# Mutating an antibody Fv against a DUF3240 domain-containing protein

A lysine projects from one helix of the target, a DUF3240 domain-containing protein, and lies against aromatic rings of an antibody Fv. Around it stretches a largely helical surface that mixes charged and hydrophobic side chains.

Target sequence: MKLLIITAVSAFEKEIKSILRKAEVKVFSYQEVKGFRDNSEESVGSNWFAGETNERESLLFYAFVKKENVDHVFSLVEKFNNGQETLSKVHLVVMDIERSI

Starting Fv: VH: EVQLVESGGGLVQPGGSLRLSCAASGFTISDYYMNWVRQAPGKGLEWVGQILGFEDVITTHYAESVKGRFTISRDDSKNSLYLQMNSLKTEDTAVYYCARATPNYGFAFDYWGQGTTVTVSS VL: DIVMTQTPLSLSVTPGQPASISCKSSQSLVGYLGNNFLNWVLQKPGQSPQRLIYEASNRFSGVPDRFSGSGSGTDFTLKISRVEAEDVGVYYCMQSYTRPTFGQGTKLEIK

Predicted complex (target, then binder):
Amino acid sequence: MKLLIITAVSAFEKEIKSILRKAEVKVFSYQEVKGFRDNSEESVGSNWFAGETNERESLLFYAFVKKENVDHVFSLVEKFNNGQETLSKVHLVVMDIERSI
Amino acid sequence: EVQLVESGGGLVQPGGSLRLSCAASGFTISDYYMNWVRQAPGKGLEWVGQILGFEDVITTHYAESVKGRFTISRDDSKNSLYLQMNSLKTEDTAVYYCARATPNYGFAFDYWGQGTTVTVSS
Amino acid sequence: DIVMTQTPLSLSVTPGQPASISCKSSQSLVGYLGNNFLNWVLQKPGQSPQRLIYEASNRFSGVPDRFSGSGSGTDFTLKISRVEAEDVGVYYCMQSYTRPTFGQGTKLEIK
Repeated sequence: MKLLIITAVSAFEKEIKSILRKAEVKVFSYQEVKGFRDNSEESVGSNWFAGETNERESLLFYAFVKKENVDHVFSLVEKFNNGQETLSKVHLVVMDIERSI
Repeated sequence: EVQLVESGGGLVQPGGSLRLSCAASGFTISDYYMNWVRQAPGKGLEWVGQILGFEDVITTHYAESVKGRFTISRDDSKNSLYLQMNSLKTEDTAVYYCARATPNYGFAFDYWGQGTTVTVSS
Repeated sequence: DIVMTQTPLSLSVTPGQPASISCKSSQSLVGYLGNNFLNWVLQKPGQSPQRLIYEASNRFSGVPDRFSGSGSGTDFTLKISRVEAEDVGVYYCMQSYTRPTFGQGTKLEIK
């Protein structure tokens, strides 16, 4: 069991839900967040909560997933990101779970 | 057995319109990335565009050479893919193939149709 | 777009002899999971394209084991260990990393 975290601009909400359904991630939660980016070179590639301004409407998704579904989500997100005409990307993090109930 | 069958090709004048169809069998079309690829006479393969979607979330992408003129759509009840071509140019003369892709094969095109010929000339 | 460059563009081979085709991409094709999004397609005379190799080195079911793919990053090779008459046609490499693009094709003939 892994913890899956996805962040993206709010415009990608439907696409992310479609990816999760396709990867058979049937249970997930998400919430609206504000993305922030300063214009330092270091922050541009690693934080997509912020769009073209310092603050942007964004989403945070999270789900507890089996390891076998993780690779499927990565593949679909990669295809989505590589097909985009814009610089906005979906960001994906996977973490180990020490304990859960 | 997986099959893809294109139809709707023909002769059309520049500026005209044509709609191509691709009938899929042996799989559910909405479960795959469906693509259009073309081949001009004596030339190589050129990707035209792609459609994927589940329920009400449909995503399409197009090659720059056809963007704004071509529209890909899908009818899930008929298990069919369509290419609407508007404002046709002589450069659009080609054999048009539909092709299927899946993440299981790194998005390689695992099945292709037989092709349908589009000729754009005066 | 990623530019795919094949060499040679034409190849004439005596039956039973090996053949080798190079494909180079303008960008790395290595994905998030370390896989290479490079594929090989064969178009036999008068036929539609057909699948051959996916993810640089994996043969599709039904592809003879005399076909092998190798390479990583930007440099890829398709080899045929012993060319047969049925192998004639045009071989394309295709990247599926971004919006798909094809190499120019390599025409294989028997001499």

All structures, and all verdicts on binding, come from computation rather than measurement. Numbering is sequential along each chain and follows no antibody scheme. Antibody residues are marked heavy-chain or light-chain, and each trial is compared with the parent sequence, the best design up to that point.

## Heavy-chain Y32W, Y33A and F107W with light-chain Y32R

Heavy-chain Y32 grazes target K22, and heavy-chain Y33 and F107 rest against target K79. Light-chain Y32 contacts target F74, E78 and N81. What happens when all four aromatics change?

The variant is predicted to bind more weakly. It cannot be placed reliably on the target, and no single mutation can be blamed.

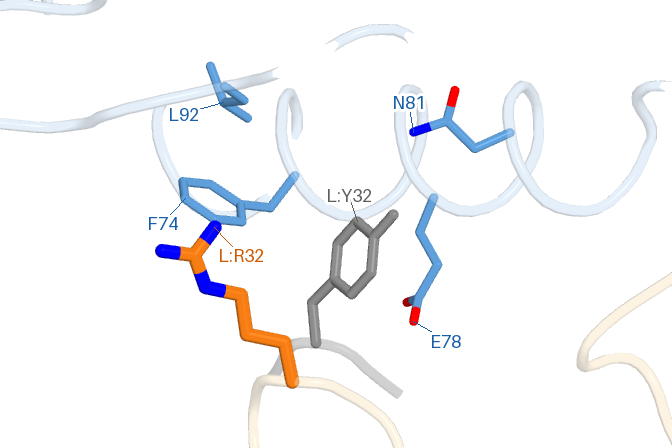
Light-chain Y32R overlaid on the parent pose near target F74, E78, N81 and L92, with the old side chain gray, the new one orange and target residues blue. These views use one predicted model apiece and draw its polar contacts as dashes; the text counts only contacts that most of the models share.

## Heavy-chain F107Y

Heavy-chain F107, in CDR-H3, leans on target K79. What does adding a hydroxyl to its ring do?

It brings a large predicted loss, with no dependable model of the complex. The hydroxyl may be crowded, or buried without a hydrogen-bond partner.

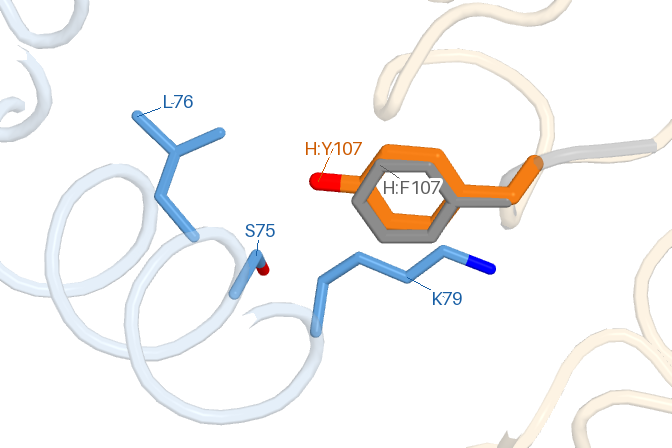
Heavy-chain F107Y overlaid on the parent pose, with target S75, L76 and K79.

## Light-chain R99Y

Light-chain R99, in CDR-L3, lies against target E85 and forms a salt bridge with it. How does a neutral tyrosine compare?

Predicted binding is about the same, and the parent sequence stays. The tyrosine finds no lasting contact, which suggests that the salt bridge contributes little.

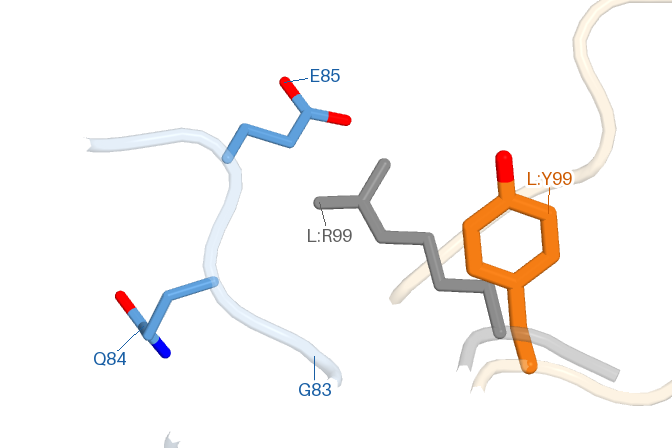
Light-chain R99Y with target G83, Q84 and E85.

## Light-chain F37Y

Light-chain F37, in CDR-L1, sits against target E78. Does a hydroxyl on this ring matter?

The mutation is predicted to improve binding and joins the parent sequence. Tyrosine keeps the packing and adds a hydrogen bond to E78. The likely benefit is a donor for the carboxylate, which phenylalanine cannot supply.

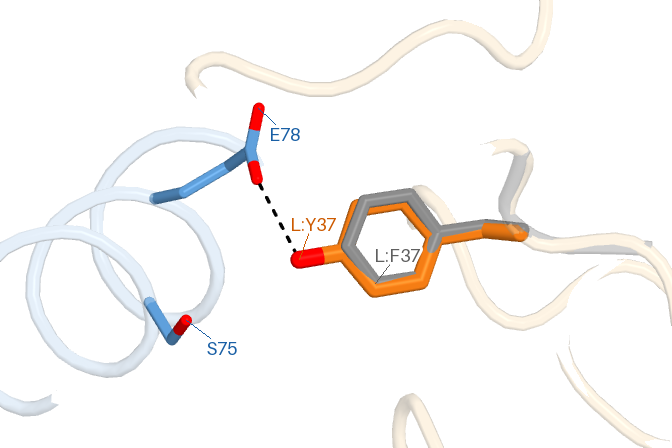
Light-chain F37Y with target S75 and E78.

## Heavy-chain S30T and Y33P with light-chain Y32I and Y97F

Heavy-chain S30 makes a backbone hydrogen bond to target K22, and heavy-chain Y33 covers target L76 and K79. Light-chain Y32 meets target F74, E78 and N81, while light-chain Y97 meets target N82. How do these four replacements fare together?

They are computed to be strongly unfavorable, and no clear binding geometry emerges. Proline could distort CDR-H1 as well as removing a ring, but its effect is not isolated.

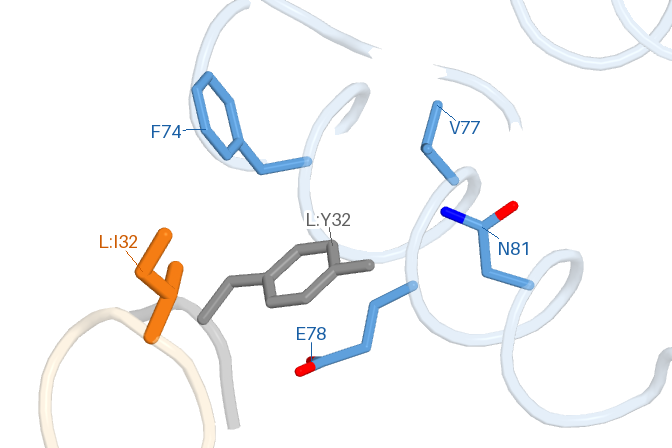
Light-chain Y32I overlaid on the parent pose, with target F74, V77, E78 and N81.

## Light-chain Y32I

Light-chain Y32 lies across target F74 and E78, hydrogen bonding to E78 through the backbone and also to target N81. What does isoleucine do by itself?

It is predicted to impair binding. The F74 and E78 contacts survive, but the N81 bond disappears, and light-chain Y37 stops packing against E78. A new backbone hydrogen bond from light-chain S96 to target K79 apparently does not compensate.

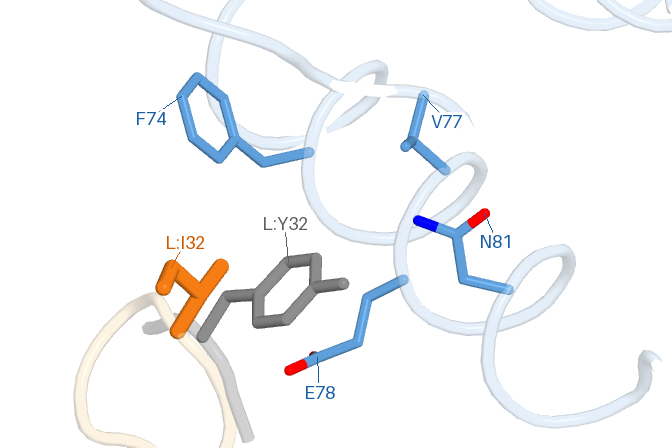
Light-chain Y32I with target F74, V77, E78 and N81.

## Light-chain R99P

In the current parent sequence, light-chain R99 hydrogen bonds to the backbone of target G83 besides pairing with target E85. What if it becomes proline?

The prediction hardly moves, so arginine stays. Proline rests against G83 without those polar bonds, and light-chain T98 loses its packing with target N82. This edge of the interface seems forgiving.

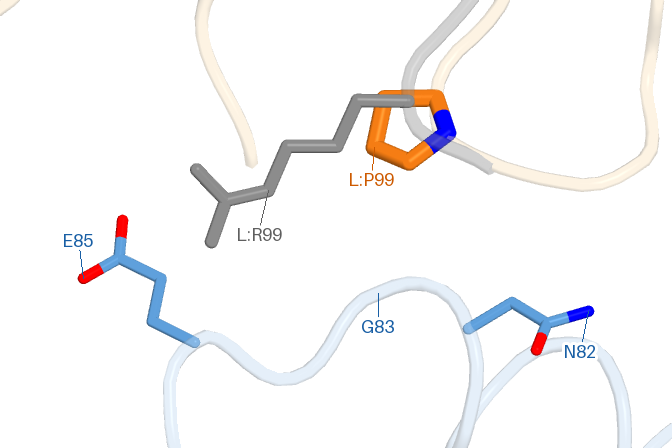
Light-chain R99P with target N82, G83 and E85.

## Heavy-chain D31G

Heavy-chain D31, in CDR-H1, holds target K22 through a backbone hydrogen bond. Does its side chain matter?

The glycine variant is predicted to bind far more weakly, and its placement is uncertain. Glycine can make the same backbone bond, so the cause may be a looser loop or the loss of negative charge near the lysine.

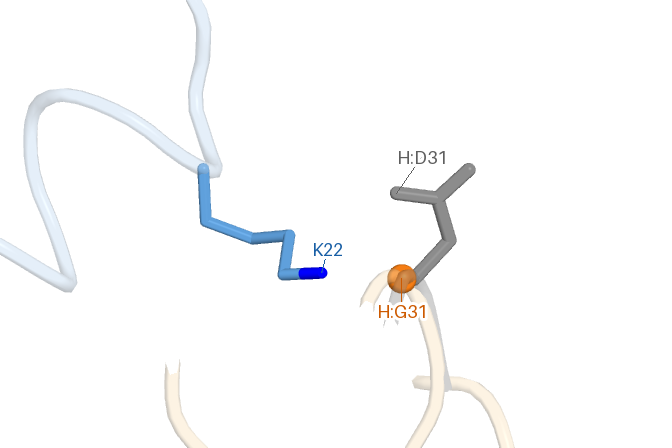
Heavy-chain D31G overlaid on the parent pose, with target K22.

## Heavy-chain G53Q

Heavy-chain G53, in CDR-H2, only brushes target S18. What comes of giving it a long polar side chain?

The change is computed to be neutral and is not kept. Glutamine finds no stable partner. Elsewhere, heavy-chain F54 picks up target K22, while light-chain R99 loses its bond to target G83.

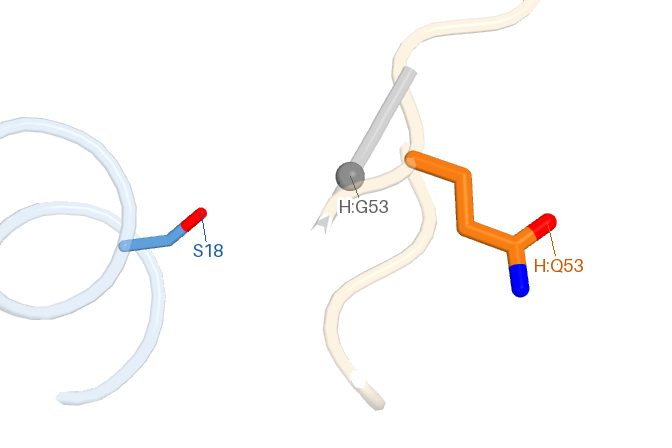
Heavy-chain G53Q with target S18.

## Light-chain R99E

Light-chain R99 bonds to target G83 and offers a positive charge to target E85. What follows from reversing that charge?

Predicted binding is essentially unchanged, as is the parent sequence. The glutamate only skims target N82 and G83. Ion pairs exposed to water are often worth little, which may explain the indifference.

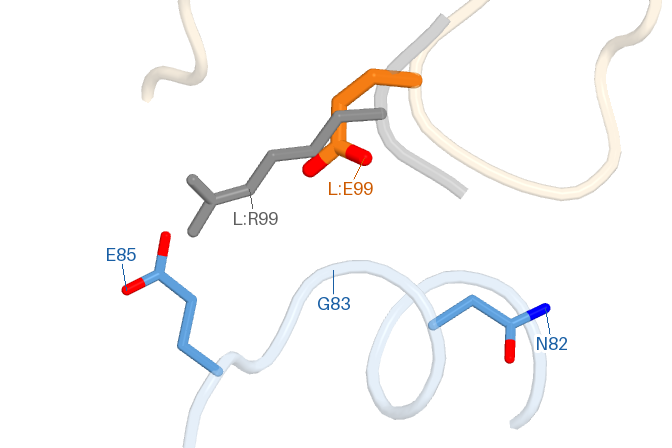
Light-chain R99E with target N82, G83 and E85.

## Heavy-chain D31G with light-chain L33F, Y97L and R99P

Heavy-chain D31 bonds to target K22. Light-chain L33 touches target D71 and F74, light-chain Y97 touches target N82, and light-chain R99 reaches target G83 and E85. What is the combined effect of mutating them?

The result is a large predicted loss, without a trustworthy structure. D31G does similar damage alone and could account for it, so little can be concluded about L33F or Y97L.

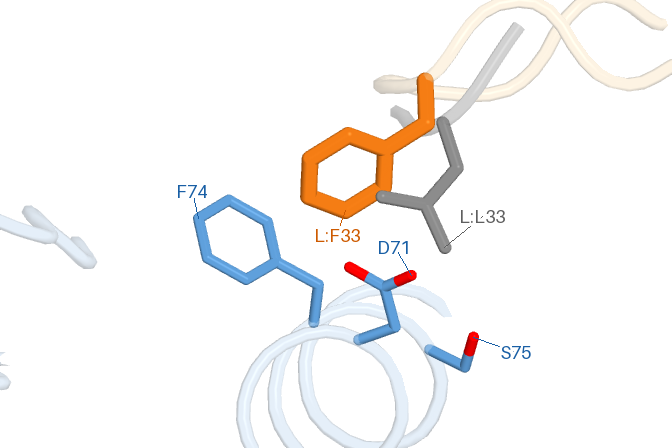
Light-chain L33F overlaid on the parent pose, with target D71, F74 and S75.

## Light-chain Y97R

Light-chain Y97, in CDR-L3, presses against target N82 and makes a backbone hydrogen bond to it. How does arginine behave here?

There is no clear predicted gain or loss, and tyrosine stays. The backbone bond persists without the packing, while light-chain R99 loses some contact with target G83 and E85. The ring itself appears dispensable.

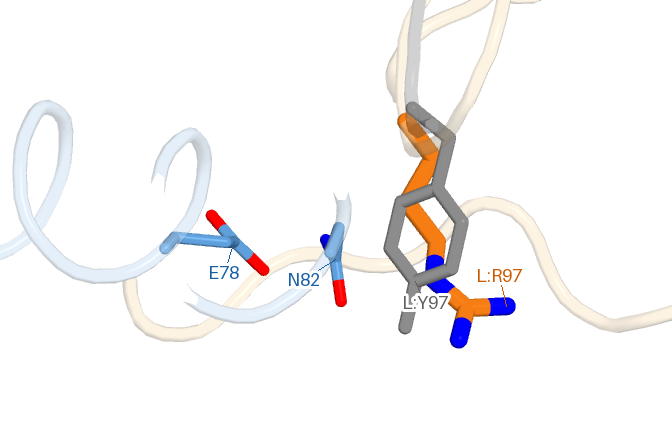
Light-chain Y97R with target E78 and N82.

## Light-chain R99H

The long side chain of light-chain R99 spans target G83 and E85. Does a shorter, mostly uncharged histidine make a difference?

The two are predicted to bind about equally, so the parent sequence stands. Histidine holds no consistent contact, and light-chain T98 no longer packs against target N82. Four very different replacements now suggest that position 99 adds little.

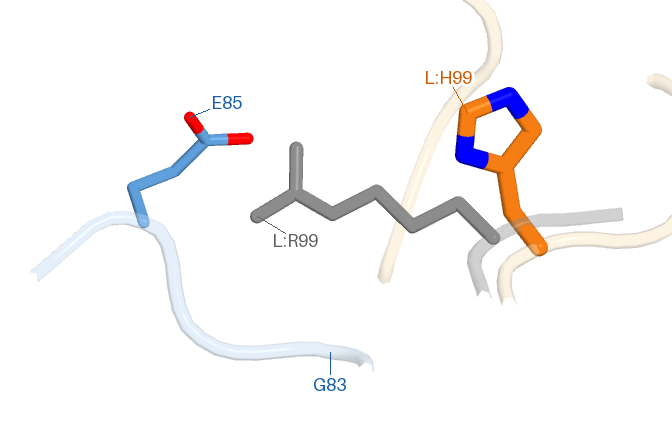
Light-chain R99H with target G83 and E85.

## Heavy-chain F107Y alongside light-chain Y37

With light-chain Y37 in the parent sequence, heavy-chain F107 touches target S75 as well as K79. How does tyrosine fare in this setting?

Once more it is computed to be highly unfavorable, and the complex cannot be modelled with confidence. The contrast with light-chain F37Y suggests that an added hydroxyl needs both room and a partner.

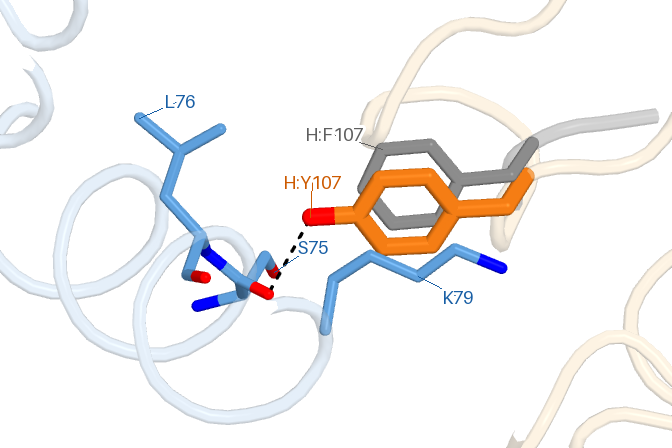
Heavy-chain F107Y with target S75, L76 and K79.

## Heavy-chain G53P

Heavy-chain G53 has only a glancing contact with target S18. What happens when the most flexible residue gives way to the most constrained?

The variant is predicted to bind far more tightly and becomes the parent sequence. Proline settles against target K22. Neighboring heavy-chain F54 leaves target R21 for E15, S18 and I19, while heavy-chain V57 gives up S18. Since glutamine made no difference, the benefit probably comes from proline's compact ring and the way it shapes CDR-H2.

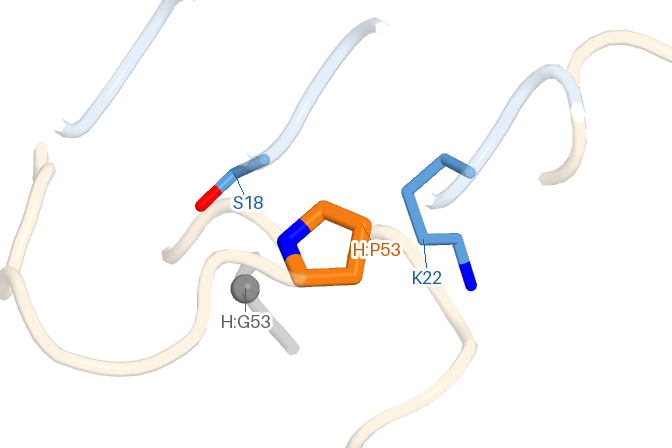
Heavy-chain G53P with target S18 and K22.

## Heavy-chain Y33R

Heavy-chain Y33, in CDR-H1, lies over target L76 and K79. What does arginine do in its place?

It is predicted to impair binding severely, leaving no reliable pose. A positive charge beside K79 and the loss of a ring against L76 are both plausible causes.

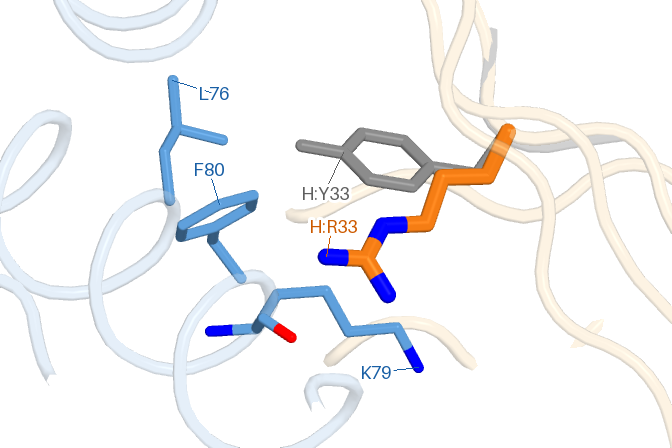
Heavy-chain Y33R overlaid on the parent pose, with target L76, K79 and F80.

## Heavy-chain Y33W and P103Y with light-chain T98S and P100E

Heavy-chain Y33 contacts target L76 and K79, and heavy-chain P103 also touches L76. In CDR-L3, light-chain T98 makes a backbone hydrogen bond to K79 and rests on target N82, while light-chain P100 scarcely reaches K79. Where do these four mutations lead?

They give a predicted gain, and all enter the parent sequence. Heavy-chain W33 spans target K22, L76 and K79, and heavy-chain Y103 lies against target H72 and S75. Light-chain S98 keeps the threonine's contacts, and light-chain E100 forms a salt bridge with K79. Heavy-chain F107 also gains packing with L76, as does light-chain Y97 with N82.

The broader ring and the new charge pair are attractive explanations, as they suit lysine's hydrocarbon stem and charged tip, but the trial does not separate the mutations.

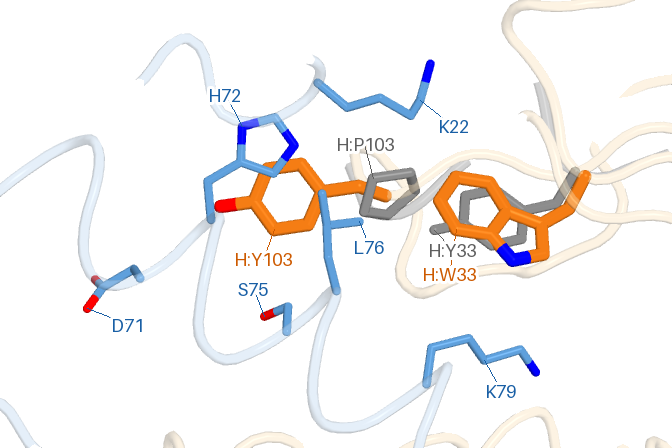
Heavy-chain Y33W and P103Y with target K22, D71, H72, S75, L76 and K79.

## Heavy-chain Y103A

Heavy-chain Y103, in CDR-H3, now covers target H72 and S75. What does trimming it to alanine change?

Predicted binding stays level, and tyrosine is retained. Alanine makes only faint contact with target H72 and L76, so the preceding gain probably does not depend on this ring. Removing the original proline could still have mattered.

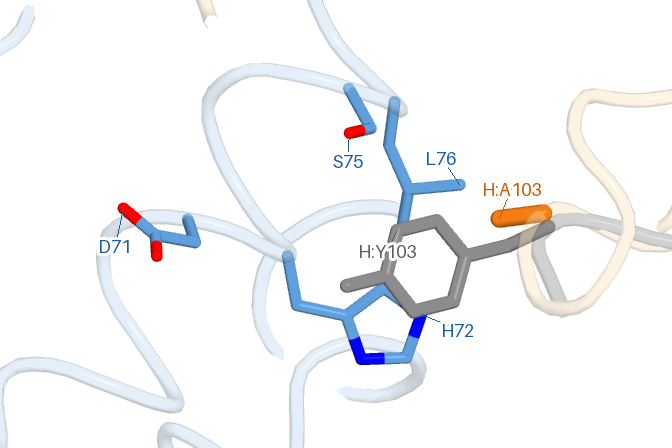
Heavy-chain Y103A with target D71, H72, S75 and L76.

## The resulting design

The best design carries heavy-chain Y33W, G53P and P103Y with light-chain F37Y, T98S and P100E. It is predicted to bind far more tightly than the starting Fv, and its interface is modelled with confidence.

Final Fv: VH: EVQLVESGGGLVQPGGSLRLSCAASGFTISDYWMNWVRQAPGKGLEWVGQILPFEDVITTHYAESVKGRFTISRDDSKNSLYLQMNSLKTEDTAVYYCARATYNYGFAFDYWGQGTTVTVSS VL: DIVMTQTPLSLSVTPGQPASISCKSSQSLVGYLGNNYLNWVLQKPGQSPQRLIYEASNRFSGVPDRFSGSGSGTDFTLKISRVEAEDVGVYYCMQSYSRETFGQGTKLEIK

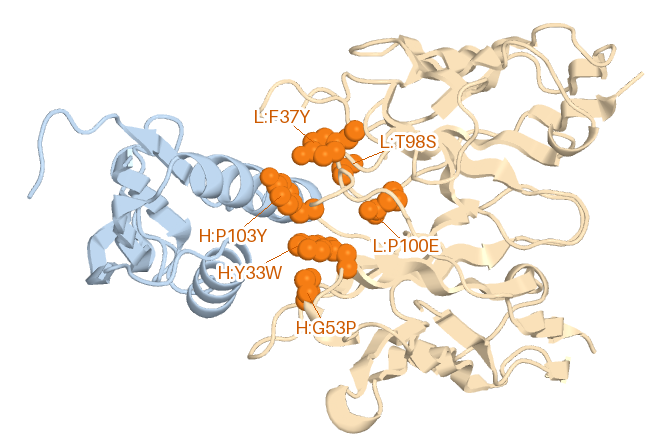
The whole final complex, with the target pale blue, the binder pale orange and side chains that differ from the start as orange spheres.

## What this target wants from a binder

The predictions favor aromatic cover over target L76 and K79, with phenylalanine at heavy-chain 107 and a large ring at heavy-chain 33. The best combination has tryptophan there and glutamate at light-chain 100 to pair with K79, although neither was tested alone. Around target E78, the favored residues are tyrosines at light-chain 32 and 37, which both pack and hydrogen bond.

Near target K22, the models prefer aspartate at heavy-chain 31 and proline at heavy-chain 53, with heavy-chain F54 lying against target E15, S18 and I19. Light-chain 99 tolerates varied side chains, and the rings at light-chain 97 and heavy-chain 103 appear optional.

The changes to avoid, on these predictions, are a hydroxyl on heavy-chain F107, arginine at heavy-chain 33, glycine at heavy-chain 31 and isoleucine at light-chain 32.